The surface our binder covers is a patch of helices and neighboring loops, where charged, polar and hydrophobic side chains lie close together. It belongs to a MurR/RpiR family transcriptional regulator from Enterobacteriaceae, and the binder is a nanobody of 118 residues. Every structure here is a model, and every verdict on binding is a prediction drawn from that model, with nothing measured.

Here is the target, which may be one domain of the protein: MEMMVYNYVIKNRDKVMYMTIRELADAAGVSTTTILRFCRKLNCDGYSEFRVRFKLYLEQNEPQQANFGASEIISFFKSVNNEEFDALLD

And here is the starting nanobody: QVQLVETGGGLVQPGGSLKLSCAASGSISSFDYMGWYRQAPGKQRELVATMFRSGSIVSEDSVKGRFTISRDNAKNTVYLQMNSLKPEDTAVYYCNANREGYYEENYWGQGTQVTVSS

Folding the sequences together gives this model.
Amino acid sequence: MEMMVYNYVIKNRDKVMYMTIRELADAAGVSTTTILRFCRKLNCDGYSEFRVRFKLYLEQNEPQQANFGASEIISFFKSVNNEEFDALLD
Amino acid sequence: QVQLVETGGGLVQPGGSLKLSCAASGSISSFDYMGWYRQAPGKQRELVATMFRSGSIVSEDSVKGRFTISRDNAKNTVYLQMNSLKPEDTAVYYCNANREGYYEENYWGQGTQVTVSS
Repeated sequence: MEMMVYNYVIKNRDKVMYMTIRELADAAGVSTTTILRFCRKLNCDGYSEFRVRFKLYLEQNEPQQANFGASEIISFFKSVNNEEFDALLD
Repeated sequence: QVQLVETGGGLVQPGGSLKLSCAASGSISSFDYMGWYRQAPGKQRELVATMFRSGSIVSEDSVKGRFTISRDNAKNTVYLQMNSLKPEDTAVYYCNANREGYYEENYWGQGTQVTVSS
């Protein structure tokens, strides 16, 4: 269920950057295979690449702001996803 | 367990160039990414540029067009060519390598100082 991964990342962006793939899978209630499939849909070869790209995107939207909103995270997914993730956005 | 050693830092004038090297004590071909971070005094450590196993690269916007990352797998070394250096590039530059396996392995070098000053 890649949607469960998406929902967790949206709500926990600051934690995700420091989580291993196993920690994220456990926290989101999915398998590591599901995490990897999620990353592939974002054009990342694996979870480590996803984390680096995600962290860089968040830092480029500046400065160290604790209230970086869900709309910025949704914009990240739109910038790297295909239309399948657009259908998941309400 | 893997050691990363940075070299090539120093003092340079604005507009100048430096080439940083990071030699690993083991094979770098197994890392998911390897690259460079920097930390200026009083600031958070930030990504400069990193290369993924595939050869694809990401870099921070302020260094795009000026900094180039490359690697030599036979020498277990990653390089950062820094051109058109500015005073705001002054920082300690750290080599970083990450391997996603059964347990994540994340390695840092001790850092090399780059100072850009007239």

We number residues sequentially along each chain, without an antibody numbering scheme. Swaps are always in the binder, and each mutant is compared with the best design so far, which we call the parent sequence.

We begin in CDR3 with tyrosine 103 to glutamate. The tyrosine only grazes the target's Arg22. If we make this swap, binding is predicted to stay about flat. The glutamate finds no lasting partner, despite the positive charge nearby, and we keep the parent sequence.

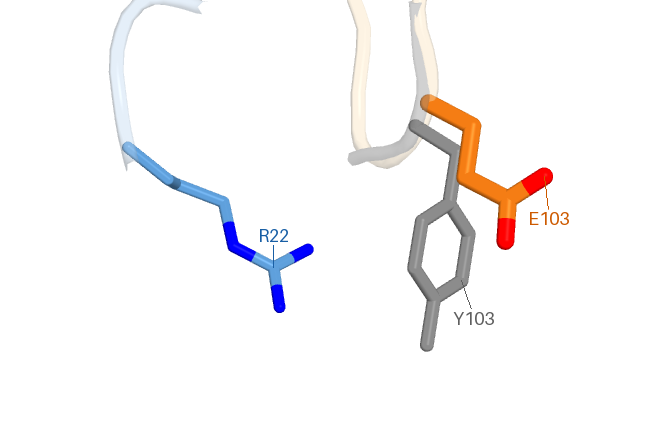
Tyrosine 103 to glutamate near Arg22, with the old side chain gray, the new one orange and target residues blue. Only one of the repeated predictions is pictured each time, with dashes for its possible hydrogen bonds; only those that persist from model to model count as bonds in the text.

Next door, we change glutamate 104 to tryptophan. This glutamate forms a salt bridge with the target's Arg51. The modeled binder now engages the target less readily, and no reliable pose emerges. Tryptophan is bulky and uncharged, so the likely cost is the lost charge pair, perhaps with crowding as well.

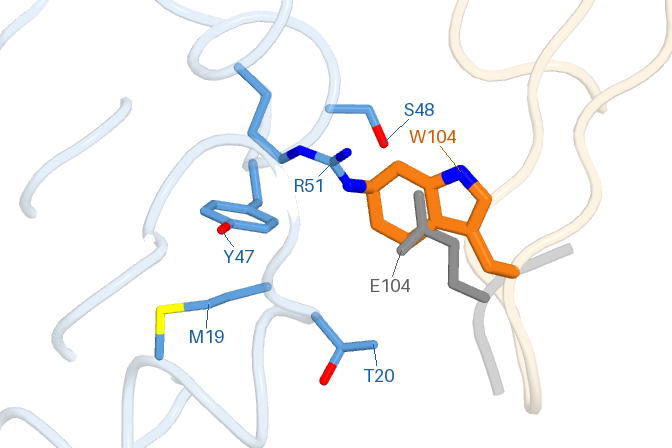
Glutamate 104 to tryptophan, with the target's Thr20, Ser48 and Arg51.

Now tyrosine 103 to histidine, again at that glancing contact with the target's Arg22. Set against the target, this mutant shows essentially no change in predicted affinity. Histidine brushes Arg22 too, while a hydrogen bond from the binder's Asp61 to the target's Gln60 disappears. Neither that bond nor the side chain at 103 seems to matter much, and the parent sequence stays.

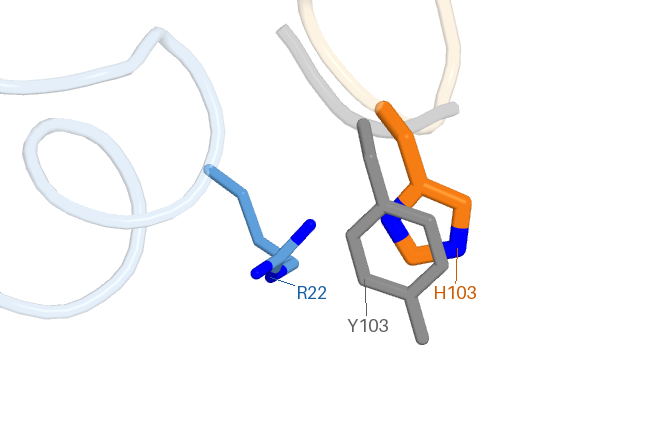
Tyrosine 103 to histidine beside the target's Arg22.

In CDR2, we take phenylalanine 52 to tyrosine. The ring rests against the target's Glu49, Val52 and Arg53. If we add this one hydroxyl, binding is expected to go down. The model cannot place the binder with confidence. Possibly the ring's tip sits where a polar group has neither room nor a partner.

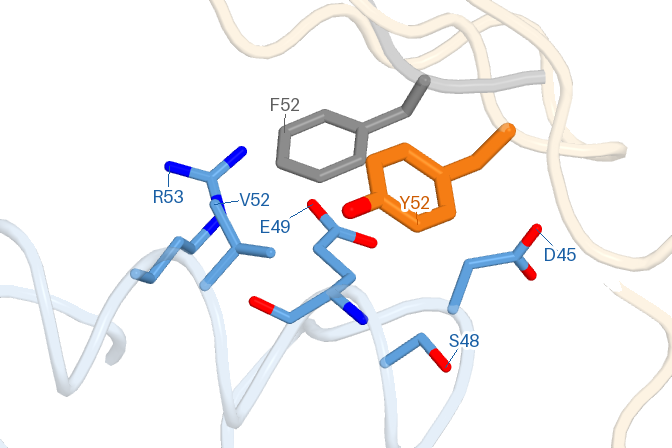
Phenylalanine 52 to tyrosine among the target's Glu49, Val52 and Arg53.

This mutant combines asparagine 98 to threonine, glutamate 100 to tryptophan and tyrosine 102 to serine. Asn98 hydrogen-bonds to the target's Ser48, and Tyr102 skims its Arg22. Glu100 lies against the target's Ile21 and Tyr47, hydrogen-bonding to Ser48 and to the backbone of both Tyr47 and Ser48. The binder is now predicted to bind less readily, and its position becomes uncertain. Tryptophan cannot accept hydrogen bonds as a carboxylate does, but we cannot single out one swap.

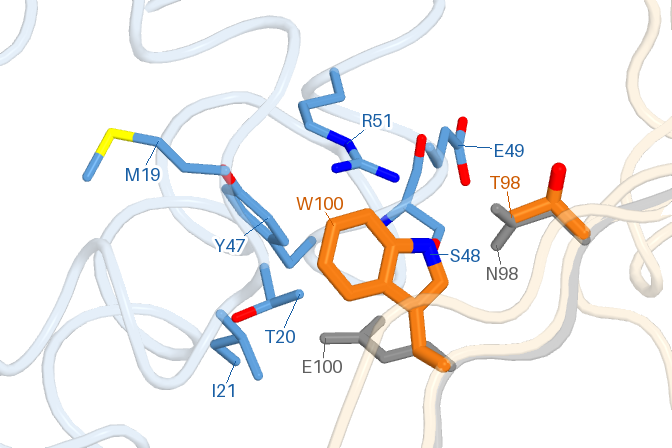
Glutamate 100 to tryptophan and asparagine 98 to threonine, overlaid on the parent's pose near the target's Ile21, Tyr47 and Ser48.

Consider tyrosine 33 to asparagine, glutamate 100 to aspartate and tyrosine 102 to phenylalanine. Tyr33, in CDR1, covers the target's Ser48 and Val52; Glu100 holds the hydrogen bonds we just saw, and Tyr102 is peripheral. The computed result is a loss in affinity, with no dependable arrangement of the complex. Removing a ring and shortening the acid could each contribute.

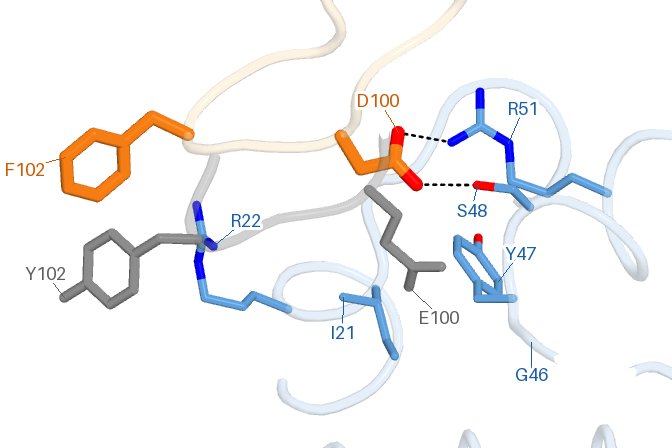
Glutamate 100 to aspartate and tyrosine 102 to phenylalanine, with the target's Arg22, Tyr47 and Ser48.

Then come methionine 34 to valine, asparagine 98 to valine and glutamate 100 to aspartate. Met34 makes no regular contact with the target, while the other two both bond to its Ser48. If all three go in, predicted binding falls, and again the pose is unresolved. Disturbing both hydrogen-bonding partners of Ser48 is a plausible cause, though the Met34 swap could also affect the nanobody's own packing.

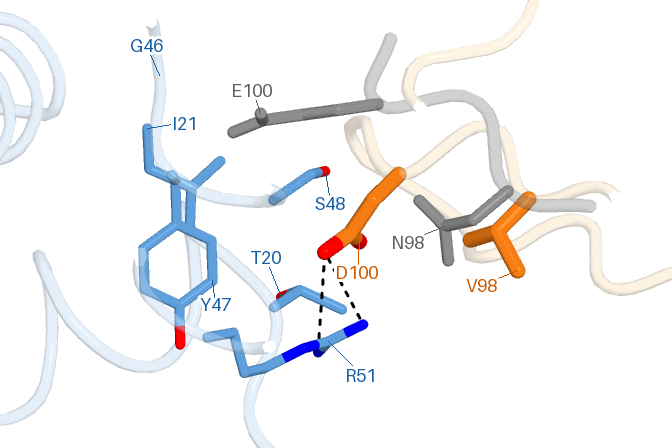
Glutamate 100 to aspartate and asparagine 98 to valine around the target's Tyr47 and Ser48.

Back in CDR2, we try valine 58 to asparagine. The valine leans on the target's Arg53 and Leu56. In the model, the binder now takes hold less readily and has no convincing pose. A polar amide is probably a poor match for a leucine and the hydrocarbon stem of an arginine.

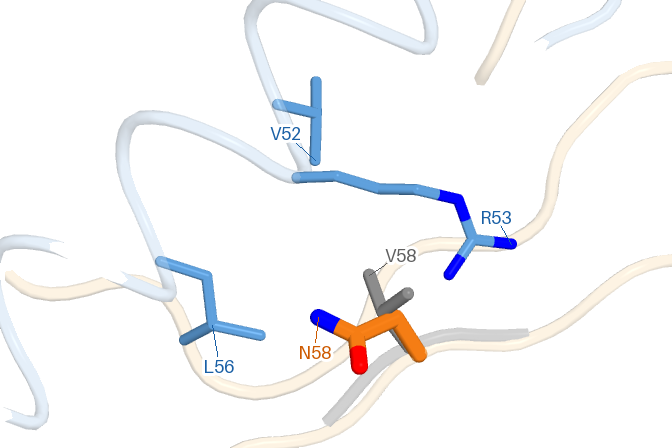
Valine 58 to asparagine, overlaid on the parent's pose beside the target's Val52, Arg53 and Leu56.

Now take threonine 50 to leucine, asparagine 98 to phenylalanine and glutamate 100 to aspartate. Thr50 hardly reaches the target's Val52, and Asn98 and Glu100 still bond to its Ser48. This mutant returns a gain in predicted affinity and becomes the parent sequence. Leu50 packs against Val52, Phe98 lies over Ser48, and Asp100 forms a salt bridge with the target's Arg22.

The neighbors adjust too. The binder's Asp32 gains a hydrogen bond to Ser48, its Ser56 bonds to Glu49, and its Ser54 meets Asp45. Two framework contacts go: Leu47 with the target's Leu56, and Asp61 with Gln60. More nonpolar packing and a new charge pair could explain the gain, but the credit belongs to the set. Notice that Asp100 also appeared in two unsuccessful mutants, so its company seems to matter.

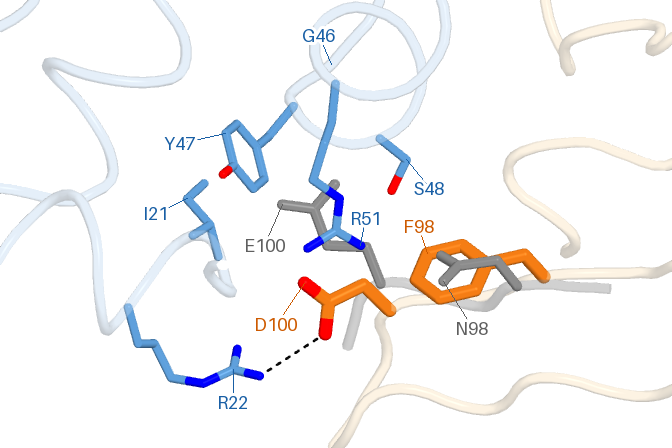
Glutamate 100 to aspartate and asparagine 98 to phenylalanine, with the target's Arg22, Ser48 and Arg51.

On this parent sequence, we swap tyrosine 33 to leucine, replacing the ring over the target's Ser48 and Val52. If we do, binding is predicted to drop sharply, leaving no trustworthy pose. Leucine is still hydrophobic, so the position apparently needs more than that, perhaps tyrosine's reach and flat face. That would also fit the earlier mutant carrying asparagine here.

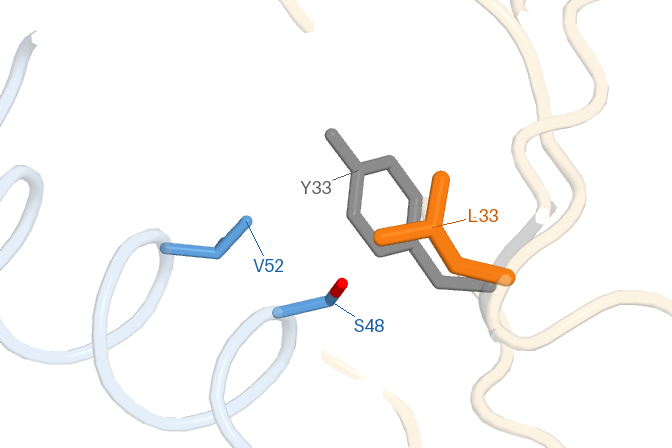
Tyrosine 33 to leucine beside the target's Ser48 and Val52.

We turn to asparagine 106 to aspartate, at a CDR3 position with no persistent target contact. The binder is now expected to bind more readily, and we carry the swap forward. The aspartate makes no lasting contact either, and the binder's Ser54 loses touch with the target's Asp45, so contacts do not explain the gain. Extra negative charge might suit a site with several arginines, but that is conjecture.

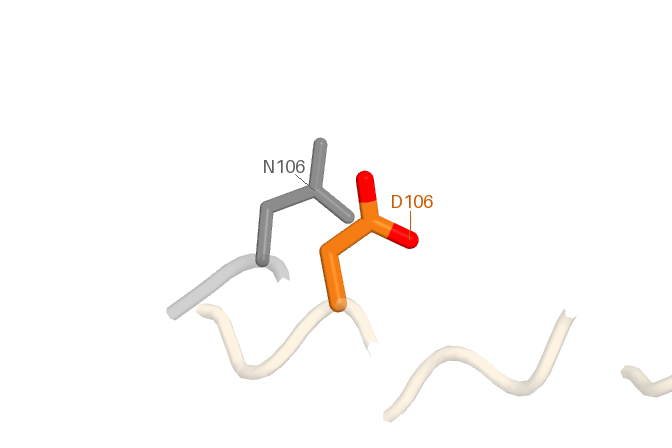
Asparagine 106 to aspartate, with no target residue near enough to draw.

Here we combine valine 58 to isoleucine, glycine 101 to serine and glutamate 104 to aspartate. In this parent sequence, Val58 lightly touches the target's Val52, Arg53 and Leu56, Gly101 grazes Arg22, and Glu104 rests on Thr20 while pairing with Arg51. The modeled outcome is a large loss in affinity.

Ile58 does pack against Arg53 and Leu56, and the binder's Leu47 regains Leu56. But Ser101 has no stable contact, and Asp104 keeps Arg51 while giving up Thr20. The bond from the binder's Ser56 to Glu49 and the bridge from its Asp100 to Arg22 both vanish. Those polar losses may outweigh the added packing, though we cannot say which swap causes them.

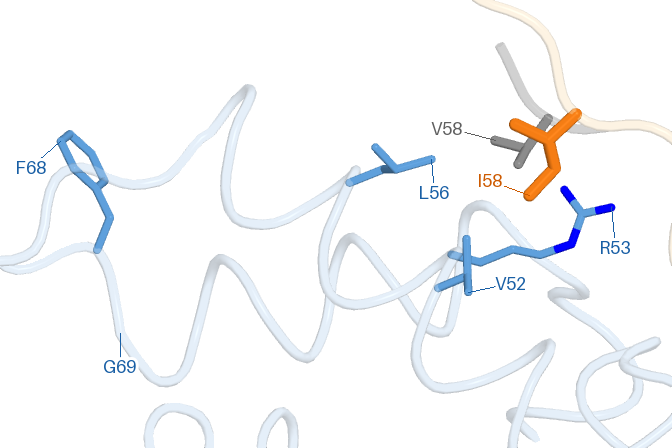
Valine 58 to isoleucine, with the target's Val52, Arg53 and Leu56.

Next is phenylalanine 98 to valine, at the ring lying over the target's Ser48. If we apply it, computed binding goes down steeply. Valine scarcely reaches Ser48, and the binder shifts. Its Asp32 leaves Ser48 and its Ser56 loses Glu49, while Asp100 picks up hydrogen bonds to Ser48 and Leu47 returns to the target's Leu56. This single swap suggests that the large ring helps seat the binder.

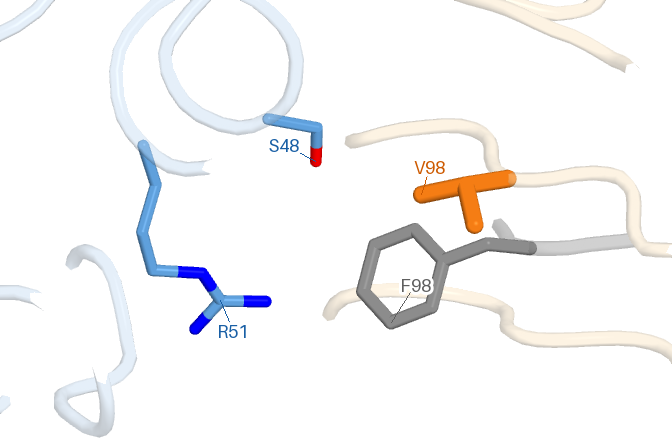
Phenylalanine 98 to valine near the target's Ser48 and Arg51.

Now glycine 101 to threonine, where the glycine just brushes the target's Arg22. The modeled binder binds more readily, and this becomes the parent sequence. Threonine makes the same faint contact, so the contacts offer no explanation. A branched residue may restrain the loop where glycine leaves it flexible, but we are only inferring that.

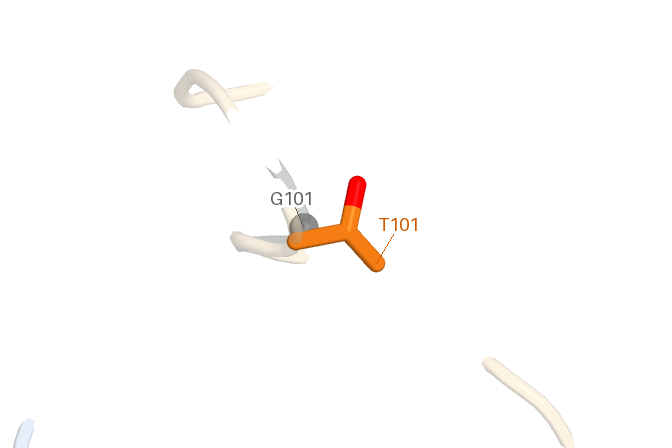
Glycine 101 to threonine, with no target residue close enough to show.

We move to aspartate 32 to glutamate, tyrosine 33 to valine and tyrosine 103 to isoleucine. Asp32 touches and hydrogen-bonds to the target's Ser48, Tyr33 covers Ser48 and Val52, and Tyr103 skims Arg22. The prediction is a large loss in affinity, without a settled pose. Losing Tyr33 is the natural suspect, given what leucine did there, although the longer acid at 32 could contribute.

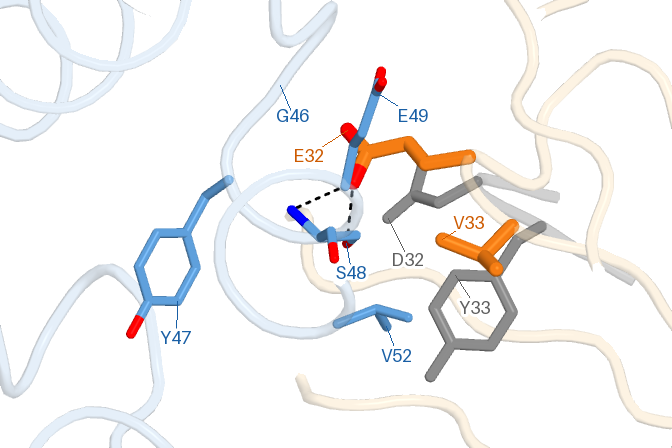
Aspartate 32 to glutamate and tyrosine 33 to valine, with the target's Ser48, Glu49 and Val52.

Take phenylalanine 52 to leucine, threonine 101 to asparagine and tyrosine 102 to arginine. Phe52 now sits on the target's Glu49 and Val52, and the other two are at the fringe of Arg22. If these go in together, binding is expected to fall a long way. Asn101 and Arg102 find no regular partners, and Leu52 keeps Glu49 but trades Val52 for Arg53.

The whole binder moves. Its Asp32 and Tyr33 stop packing on Ser48, with Asp32 reaching Val52 and Tyr33 meeting the target's Leu56 and bonding to Lys55. The binder's Leu50 loses Val52. It appears to have slid along the helix.

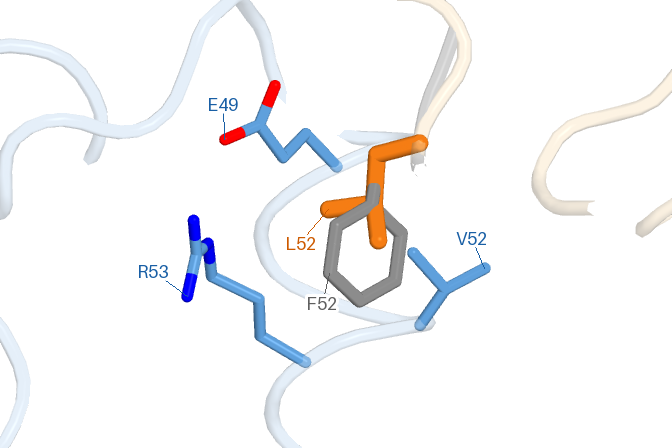
Phenylalanine 52 to leucine near the target's Glu49, Val52 and Arg53, with the parent overlaid on the mutant's pose.

What about phenylalanine 52 to leucine alone, at that same contact with the target's Glu49 and Val52? The binder is predicted to bind far less readily. We see the same shift, with the same contacts gained and lost, so this swap is enough to produce it. The ring's shape probably holds the binder in register over Val52.

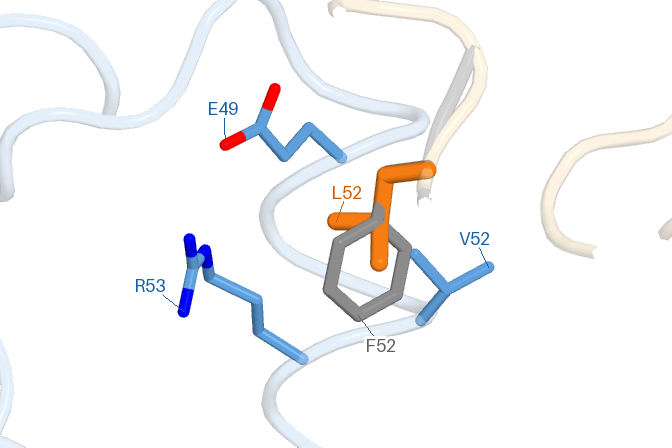
The single swap of phenylalanine 52 to leucine, with the parent overlaid on the mutant's pose beside the target's Glu49, Val52 and Arg53.

We also revisit phenylalanine 52 to tyrosine in the current parent sequence, where the ring still meets the target's Glu49 and Val52. This mutant gives a large loss in computed affinity, and its placement is unreliable. Leucine lacks the ring and tyrosine adds a hydroxyl to it, so together they suggest a close, nonpolar fit that suits phenylalanine.

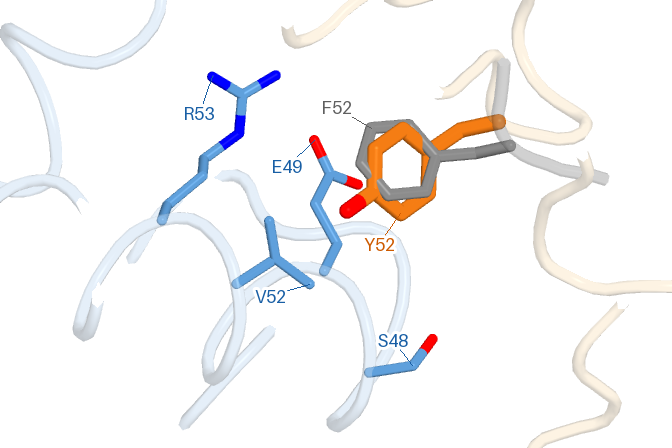
Phenylalanine 52 to tyrosine, with the target's Ser48, Glu49, Val52 and Arg53.

Our best design, then, carries threonine 50 to leucine, asparagine 98 to phenylalanine, glutamate 100 to aspartate, glycine 101 to threonine and asparagine 106 to aspartate. It is predicted to bind far better than the starting nanobody, though confidence in its interface is only moderate.

Its sequence is: QVQLVETGGGLVQPGGSLKLSCAASGSISSFDYMGWYRQAPGKQRELVALMFRSGSIVSEDSVKGRFTISRDNAKNTVYLQMNSLKPEDTAVYYCNAFRDTYYEEDYWGQGTQVTVSS

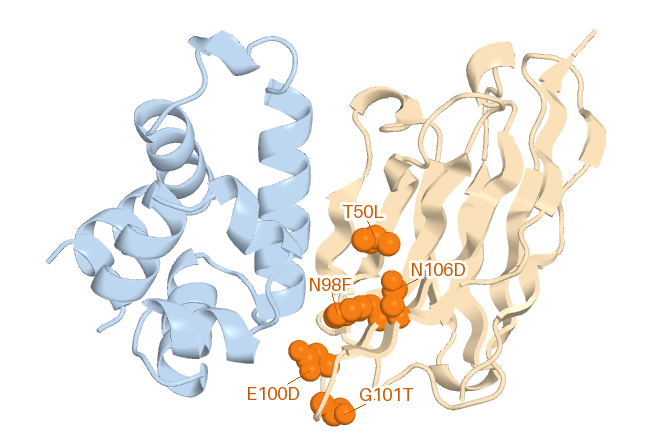
The final complex, with the target pale blue, the binder pale orange and the changed side chains as orange spheres.

So what does this target want? The predictions favor close packing over its Ser48, Glu49 and Val52, supplied by the binder's Tyr33, Phe52 and Phe98, with Leu50 alongside and the nonpolar Val58 against the target's Arg53. Around that core, they favor acids facing the target's arginines, Asp100 for Arg22 and Glu104 for Arg51, and hydrogen bonds from the binder's Asp32 to Ser48 and Ser56 to Glu49. Threonine at 101 and aspartate at 106 help for reasons the contacts leave open, while position 103 tolerates glutamate or histidine.

The predictions argue against replacing the rings at binder positions 33, 52 and 98 with smaller aliphatic side chains, adding a hydroxyl at 52, putting a polar amide at 58, or trading the acid at 104 for a bulky neutral residue.